A minibinder for bacterial 2-amino-4-hydroxy-6-hydroxymethyldihydropteridine pyrophosphokinase

The target is the bacterial enzyme 2-amino-4-hydroxy-6-hydroxymethyldihydropteridine pyrophosphokinase, with the sequence: MLSDIAYIGLGSNLGAPVQQLEQALKAIEMHPQMVLVASSHFYASSPMGPQNQPDYVNAVCKIKTSLQPQELLTTLQDIENQQGRERVGDRWGPRTLDLDILLFNDLTLKTSKLTLPHYGMQEREFVLVPLFEISPDLIMQDGRSLATWVAKCNLDGLYRIDQQASSIKQKASVTL

The starting binder is: EATEAEKVAAVLELHLFSRQFPTEEEFDAAAEALLEEYDFSPAGKRQLRRIRRRFLRRLRRRERREAQ

Co-folded model of the target and the binder:
Amino acid sequence: MLSDIAYIGLGSNLGAPVQQLEQALKAIEMHPQMVLVASSHFYASSPMGPQNQPDYVNAVCKIKTSLQPQELLTTLQDIENQQGRERVGDRWGPRTLDLDILLFNDLTLKTSKLTLPHYGMQEREFVLVPLFEISPDLIMQDGRSLATWVAKCNLDGLYRIDQQASSIKQKASVTL
Amino acid sequence: EATEAEKVAAVLELHLFSRQFPTEEEFDAAAEALLEEYDFSPAGKRQLRRIRRRFLRRLRRRERREAQ
């Protein structure tokens, strides 16, 4: 039943983006037709430097699912709509959460509503780096390794958010 | 023998933690340790050079702020 593998890209750029992604991961984990297999750290994109507020926060997760690709897309859109909005007066504000299907098994699909593999991911370090974190051995649609794609990325504005654990570990590494 | 994925992971880790190096000398020591441990392709070496340039820009910017 839960036999298909999908990779989901998560992104947020408004409000409390880390909190938005944490809530989205919880919604995915709680869904009866999805099993969360792995999730990446959160990554911030800050083109003007790490001192500035990031433009986006991104993560990737790997799931097992019984949903077909279109059903999965609809489910992710429901999560976006239910979670990624804030009230502005008497109405809901703009959506603060984006959930994308990056990969679904080895399937290639192009419909009016869904393109698999995701149409823009080859050039997006904020997708490829978290994807590489959780599945470094993937072979991409051009027959090359994900590692080869990541090696070509410009990493200049990208950093990982989990600062407390990284800072402690990084100090120990430098001392050695 | 290290795989290409392992080499790329090492370079990525250096980049992600480069903010923690207080001096150019400490960054260069870490980068040299990677070069001694792994046989990087020309593409991997180019990525290391790009990461170093970005680190130096951040270091110089930080030094200017602290001098103000």

All structures here, and all judgments of whether binding improves, worsens or stays level, are computed rather than measured.

The first variant is R50D+R65Y. Both arginines lie in the binder's third helix, where R50 grazes target D156 and R65 grazes target Q51. Provided these substitutions are present, the binder's hold is predicted to loosen greatly. No reliable bound arrangement emerges. An aspartate near target D156 might be repelled, but such light contacts hardly explain so large a loss.

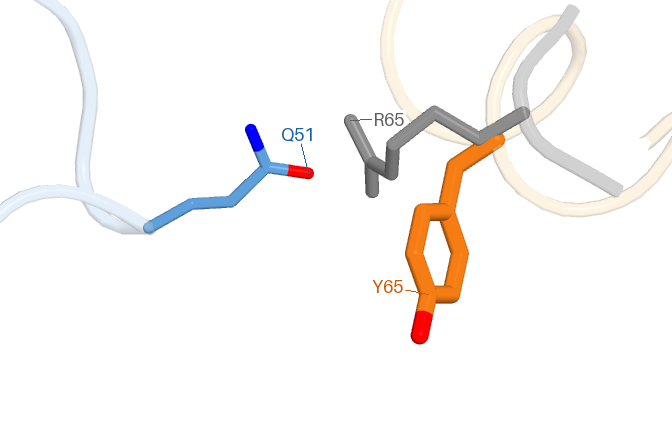
R65Y near target Q51, overlaid on the earlier pose, with the old side chain in gray, the new one in orange and the target in blue. Here and below, any dashes link polar atoms that lie close in one sampled model; the text counts only contacts that most of the models share.

A5D+R58S changes an alanine in the first helix that rests against target F132, and an arginine in the third with no lasting contact. If the pair goes ahead, the starting design is expected to remain the better binder. The variant cannot be placed on the target with confidence. A plausible cause is the cost of stripping water from a carboxylate beside a nonpolar ring.

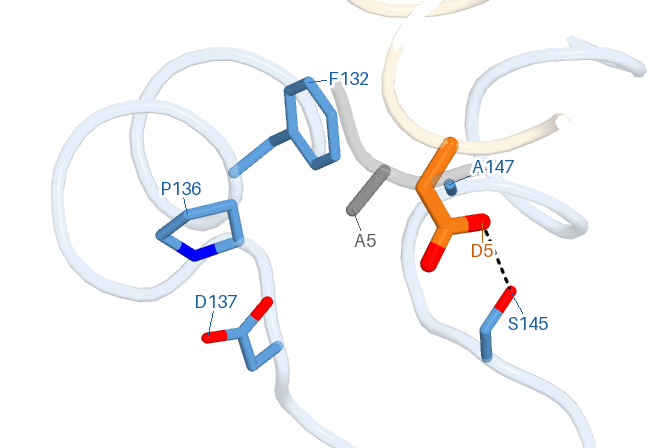
A5D with target F132, P136, D137, S145 and A147.

L12R+R19T alters the first helix, where L12 lies against target V129 and F132, and R19 against target P50. Swap these in and the binder ends up far weaker in the prediction, with no well-defined complex. Arginine probably suits the hydrophobic site of L12 poorly, although the loss of R19 may contribute.

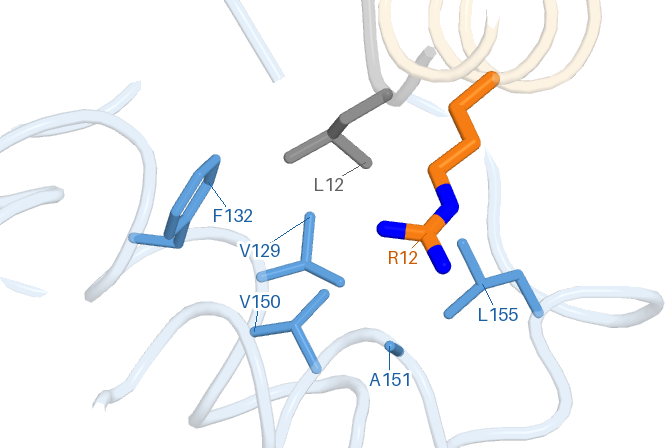
L12R among target V129, F132, V150, A151 and L155.

In V8A+R61E, the valine being replaced projects from the first helix toward target F132, A147 and V150, while R61 in the third has no regular partner. As a result of these substitutions, predicted affinity decreases. The new contacts are uncertain, but alanine lacks two of valine's carbons and would be likely to leave this nonpolar patch underfilled.

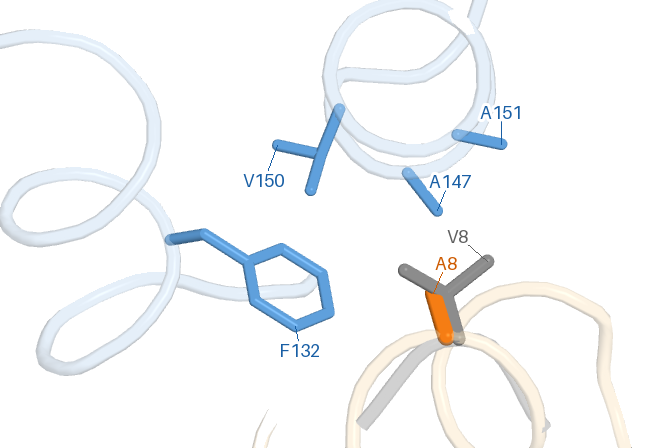
V8A with target F132, A147, V150 and A151.

V8W+F21H enlarges the same valine and changes a binder loop residue that does not engage the target. For the binder carrying both, the computed association is disfavored relative to the starting design. W8 keeps target F132 and V150, loses A147 and reaches A151 and L155, while binder H21 stays out of contact. The binder shifts, and its R19 gains a hydrogen bond to the backbone of target D156. Together with the alanine result, this suggests a site sized for valine, though neither substitution is tested alone.

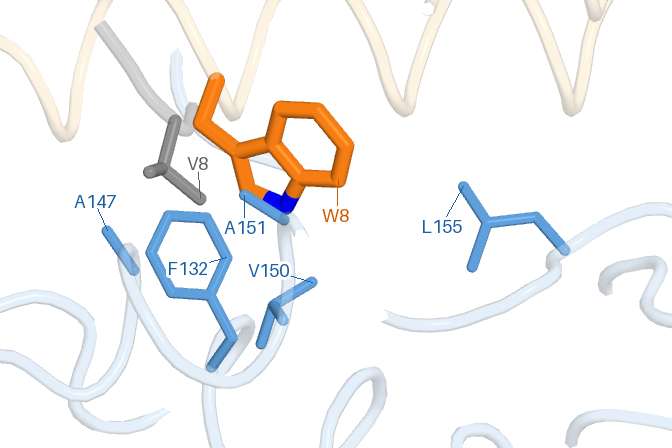
V8W with target F132, A147, V150, A151 and L155.

L12Q+F17K replaces the leucine that meets target V129 and F132, along with a first-helix phenylalanine that brushes target R160 and S166. With both present, the modelled hold loosens sharply. The variant finds no dependable binding mode. Glutamine is neutral, so polarity even without charge may be unwelcome at position 12, but F17K could share the blame.

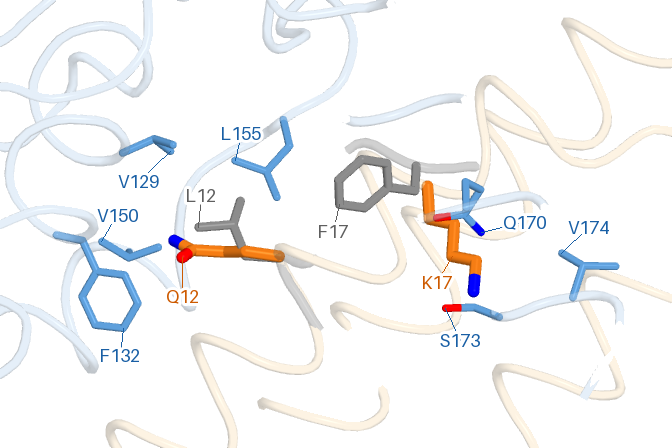
L12Q+F17K overlaid on the earlier pose, with target V129, F132, V150, L155, Q170, S173 and V174.

A5N+L12Q puts amides at two binder positions that both touch target F132. If these changes are made, the starting design is predicted to be much the better binder. No trustworthy pose results. Amides give up hydrogen bonds to water on burial, and the surface around target F132 probably offers little in return.

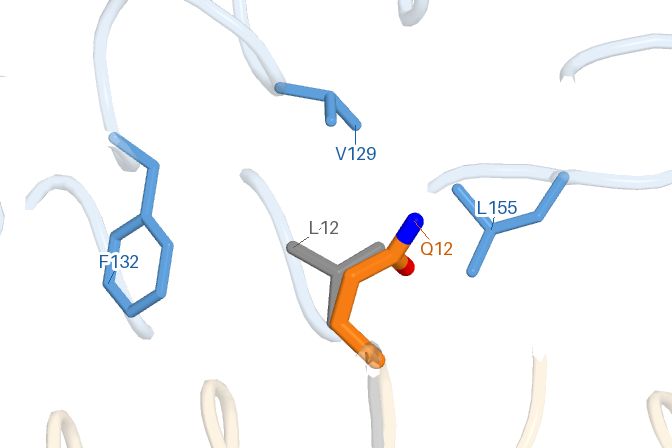
L12Q overlaid on the earlier pose, with target V129, F132 and L155.

A9I+R19W adds hydrophobic bulk to the first helix, where A9 meets target F132 and R19 meets target P50. Swap in the pair and the result is a weaker predicted binder. I9 still touches target F132, W19 lies against target P50 and Y159, and the binder moves. The larger side chains may push the helix out of its preferred seat, so that added nonpolar contact brings no better fit.

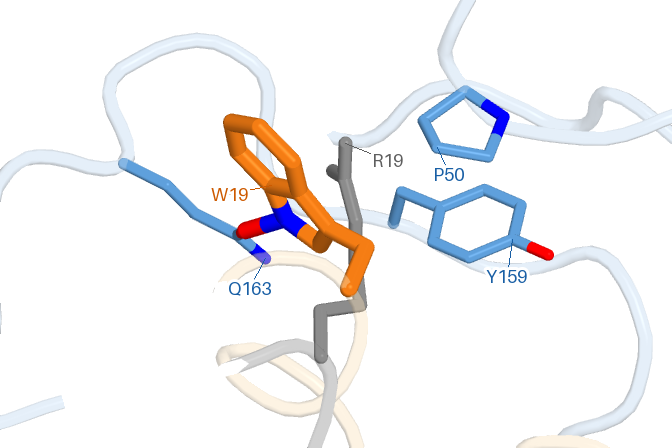
R19W with target P50, Y159 and Q163.

F21I+R50S changes the loop phenylalanine, which has no stable target contact, and the third-helix arginine that skims target D156. As a result, computed affinity increases greatly, and this variant becomes the best design so far, with both substitutions carried forward. Neither I21 nor S50 holds a contact, but the binder repositions and its R19 forms a hydrogen bond to the backbone of target D156. That bond also appears with V8W+F21H, so it does not guarantee a gain. The benefit may come indirectly from how the helices settle, and cannot be assigned to either substitution.

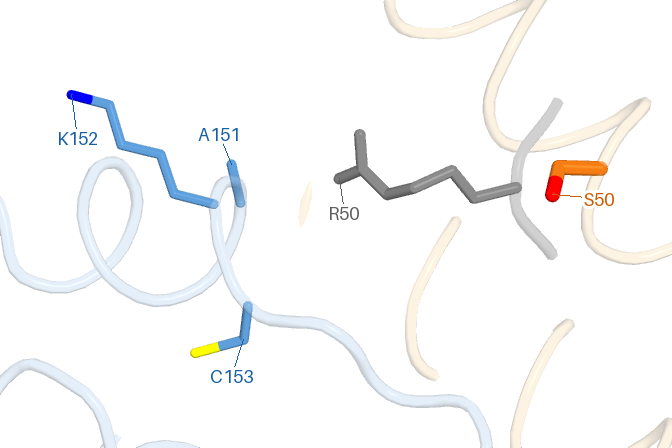
R50S with target A151, K152 and C153.

H15Q+Q47I is made on this new background. H15, in the first helix, hydrogen-bonds to the backbone of target L155 and L158 and leans on L155 and D156, while Q47, in the third, just reaches target A151. For the binder carrying the pair, association is predicted to be strongly disfavored relative to the best design so far. Its placement is unresolved. Flexible glutamine probably cannot reproduce the way a rigid imidazole presents two nitrogens to the target backbone, and isoleucine removes a polar group at position 47.

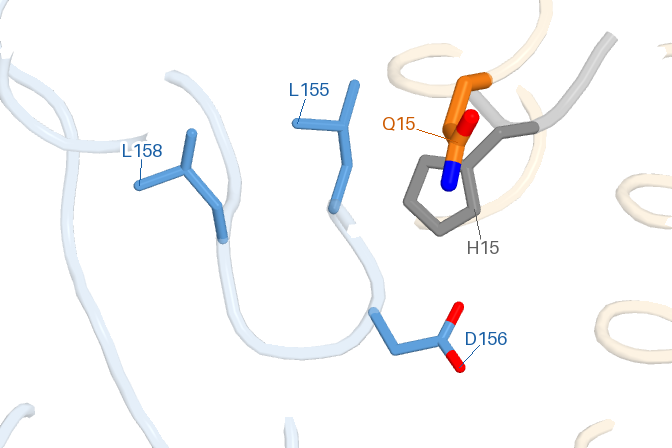
H15Q with target L155, D156 and L158.

E13W+Q47Y replaces a first-helix glutamate that forms a salt bridge with target R160, and the glutamine beside target A151. Provided both aromatics are present, the hold is expected to loosen. Neither finds a steady partner. The binder shifts, its Y38 meets target V174, and its L16 parts from target R160. The large rings seem to disturb the seating without adding packing of their own.

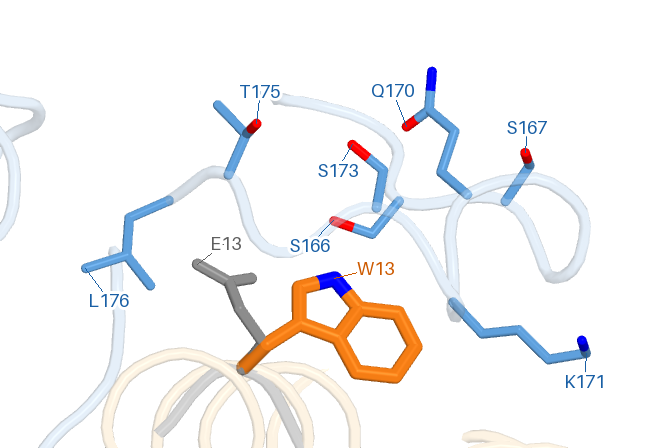
E13W, with the earlier binder overlaid on the new pose, near target S166, S167, Q170, K171 and S173.

S18M+R54Y changes a noncontacting serine in the first helix and a third-helix arginine that lies against target D156 and forms a salt bridge with it. If the pair goes ahead, the best design so far is outperformed in the prediction, so both substitutions join F21I+R50S. Y54 keeps the packing against target D156 and hydrogen-bonds to the backbone of target G157, while M18 makes no lasting contact. As the pose adjusts, binder L12 reaches target L155, and binder Q47 settles against target A151 and bonds to the backbone of V150. Binder H15 and R19 give up their contacts with target D156. A closer fit along this stretch may outweigh the lost charge pair, though an indirect effect of M18 is also possible.

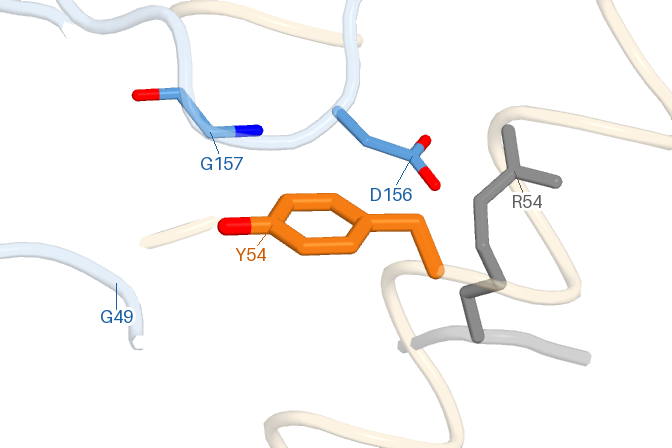
R54Y with target G49, D156 and G157.

V11I+R65E alters residues in the first and third helices, neither now in steady contact with the target. Swap them in and the binder is predicted to bind much like the best design so far, and they are not kept. Both new side chains stay off the interface, although binder Q47 gains contact with target L155 and binder Y54 with target G157. An extra methylene and a charge reversal seem tolerable where the target is not engaged.

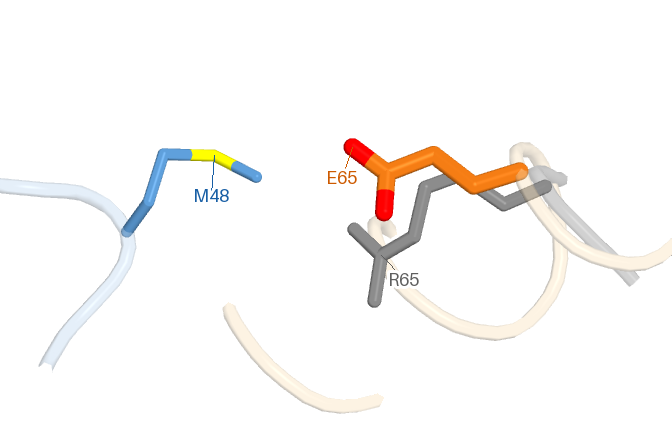
R65E with target M48.

A31L+I51V enlarges a second-helix alanine with no target partner and trims a third-helix isoleucine that rests on target L155. As a result, predicted affinity falls steeply, and no convincing complex forms. Valine may fall short of target L155, or leucine may crowd the binder's own helices. The paired change cannot separate these explanations.

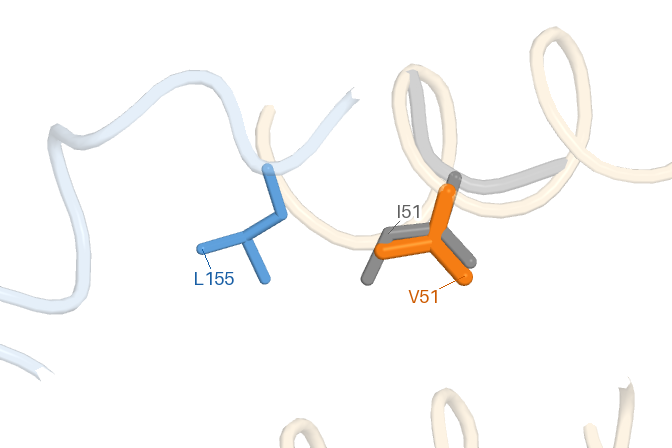
I51V overlaid on the earlier pose, with target L155.

E13D+R65E shortens the glutamate paired with target R160 and again reverses the charge of the unengaged R65. For this binder, the computed association is on par with the best design so far, which is retained. D13 loses the salt bridge, binder L16 loses its contact with target R160, and E65 remains free. The interactions with target R160 therefore appear dispensable, which suggests that E13W+Q47Y suffers for some other reason.

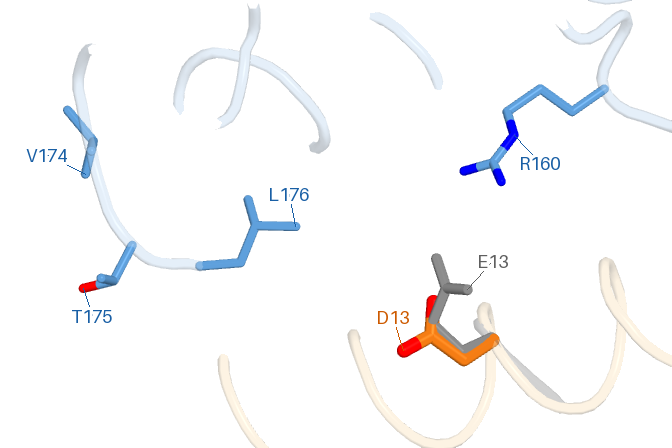
E13D with target R160, V174, T175 and L176.

V8Q+A9P changes first-helix neighbors that both touch target F132, with V8 also meeting target A147 and V150. Provided both are present, the predicted hold loosens drastically. The bound geometry is uncertain. Glutamine brings a polar group to a nonpolar patch, and proline lacks the backbone NH that a helix needs, so either could be responsible.

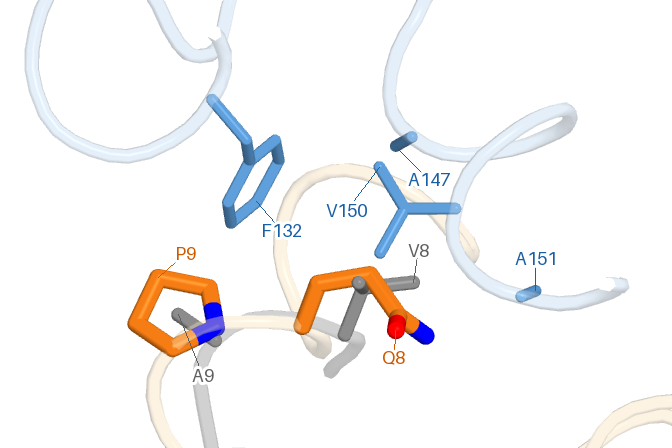
V8Q+A9P overlaid on the earlier pose, with target F132, A147, V150 and A151.

L12F+E13M replaces the leucine now surrounded by target V129, F132, V150 and L155, and the glutamate that bridges to target R160. If it goes ahead, the best design so far is expected to be the better binder by a wide margin. The variant has no reliable pose. Since the salt bridge appears dispensable, suspicion falls on phenylalanine, whose broad, flat ring may not fit where a branched leucine does.

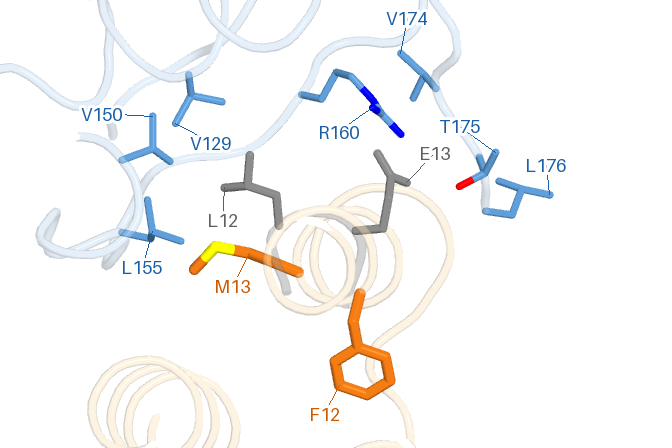
L12F+E13M overlaid on the earlier pose, with target residues including V129, V150, L155 and R160.

R19K+R58K exchanges two binder arginines for lysines. R19 now lies against target Y159, and R58 has no persistent contact. Swap in the lysines and the binder ends up with far weaker predicted binding and no clear docking position. Charge is preserved, so the flat guanidinium of R19 may matter for packing against the tyrosine, although the contacts do not fully explain the size of the loss.

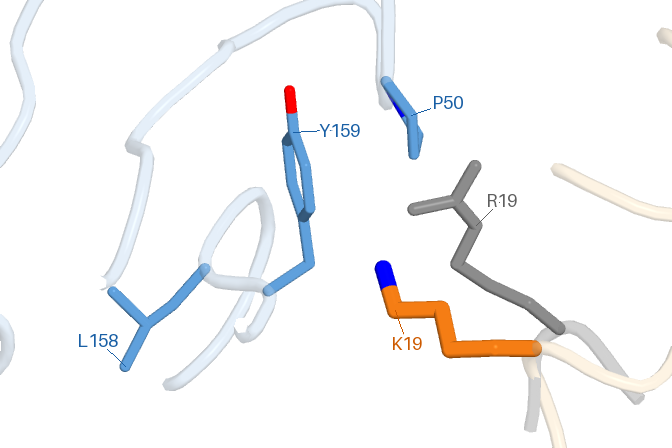
R19K overlaid on the earlier pose, with target P50, L158 and Y159.

The best design overall carries S18M+F21I+R50S+R54Y. It is predicted to bind far better than the starting design, and its interface is modelled with confidence.

Its sequence is: EATEAEKVAAVLELHLFMRQIPTEEEFDAAAEALLEEYDFSPAGKRQLRSIRRYFLRRLRRRERREAQ

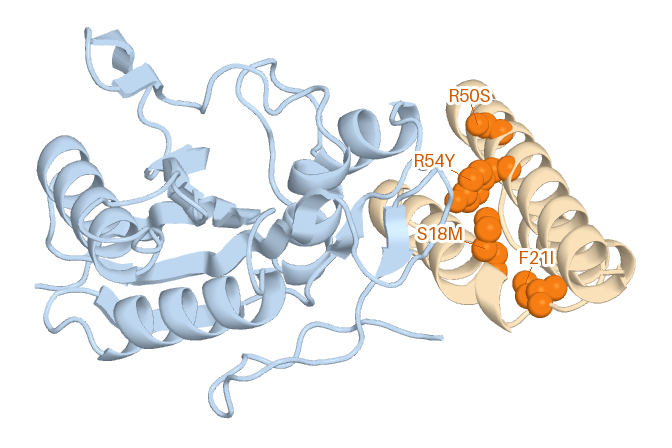
The final complex, with the target in pale blue, the binder in pale orange and the side chains that differ from the start as orange spheres.

The predictions favor a binder whose first helix lays closely sized nonpolar side chains around target F132. That means alanines at positions 5 and 9, valine at 8 against target A147 and V150, and leucine at 12 among target V129, V150 and L155. Binder L16 and R19 extend the packing to target Y159, and binder I51 covers target L155. At the edge, binder E4 hydrogen-bonds to target S145 and T148, though its importance is untested.

They also favor side chains that bond to the target backbone from V150 to L158. Binder H15 reaches target L155 and L158, binder Q47 reaches target V150, A151 and C153, and binder Y54 reaches target G157. Binder R57 supplies a salt bridge to target D156, whereas the one from binder E13 to target R160 appears optional. The predicted gains come in pairs, I21 with S50 and M18 with Y54, and only Y54 among them steadily touches the target, so positions outside the interface deserve attention too.

Because every variant changes two residues, cautions about single positions remain inferences. The predictions argue against polar or charged groups at binder positions 5, 8 and 12, a smaller side chain at 8, extra bulk at 8, 9 or 12, and proline at 9. They also favor leaving H15, R19, Q47 and I51 in place, since even some conservative replacements among these accompany large predicted losses.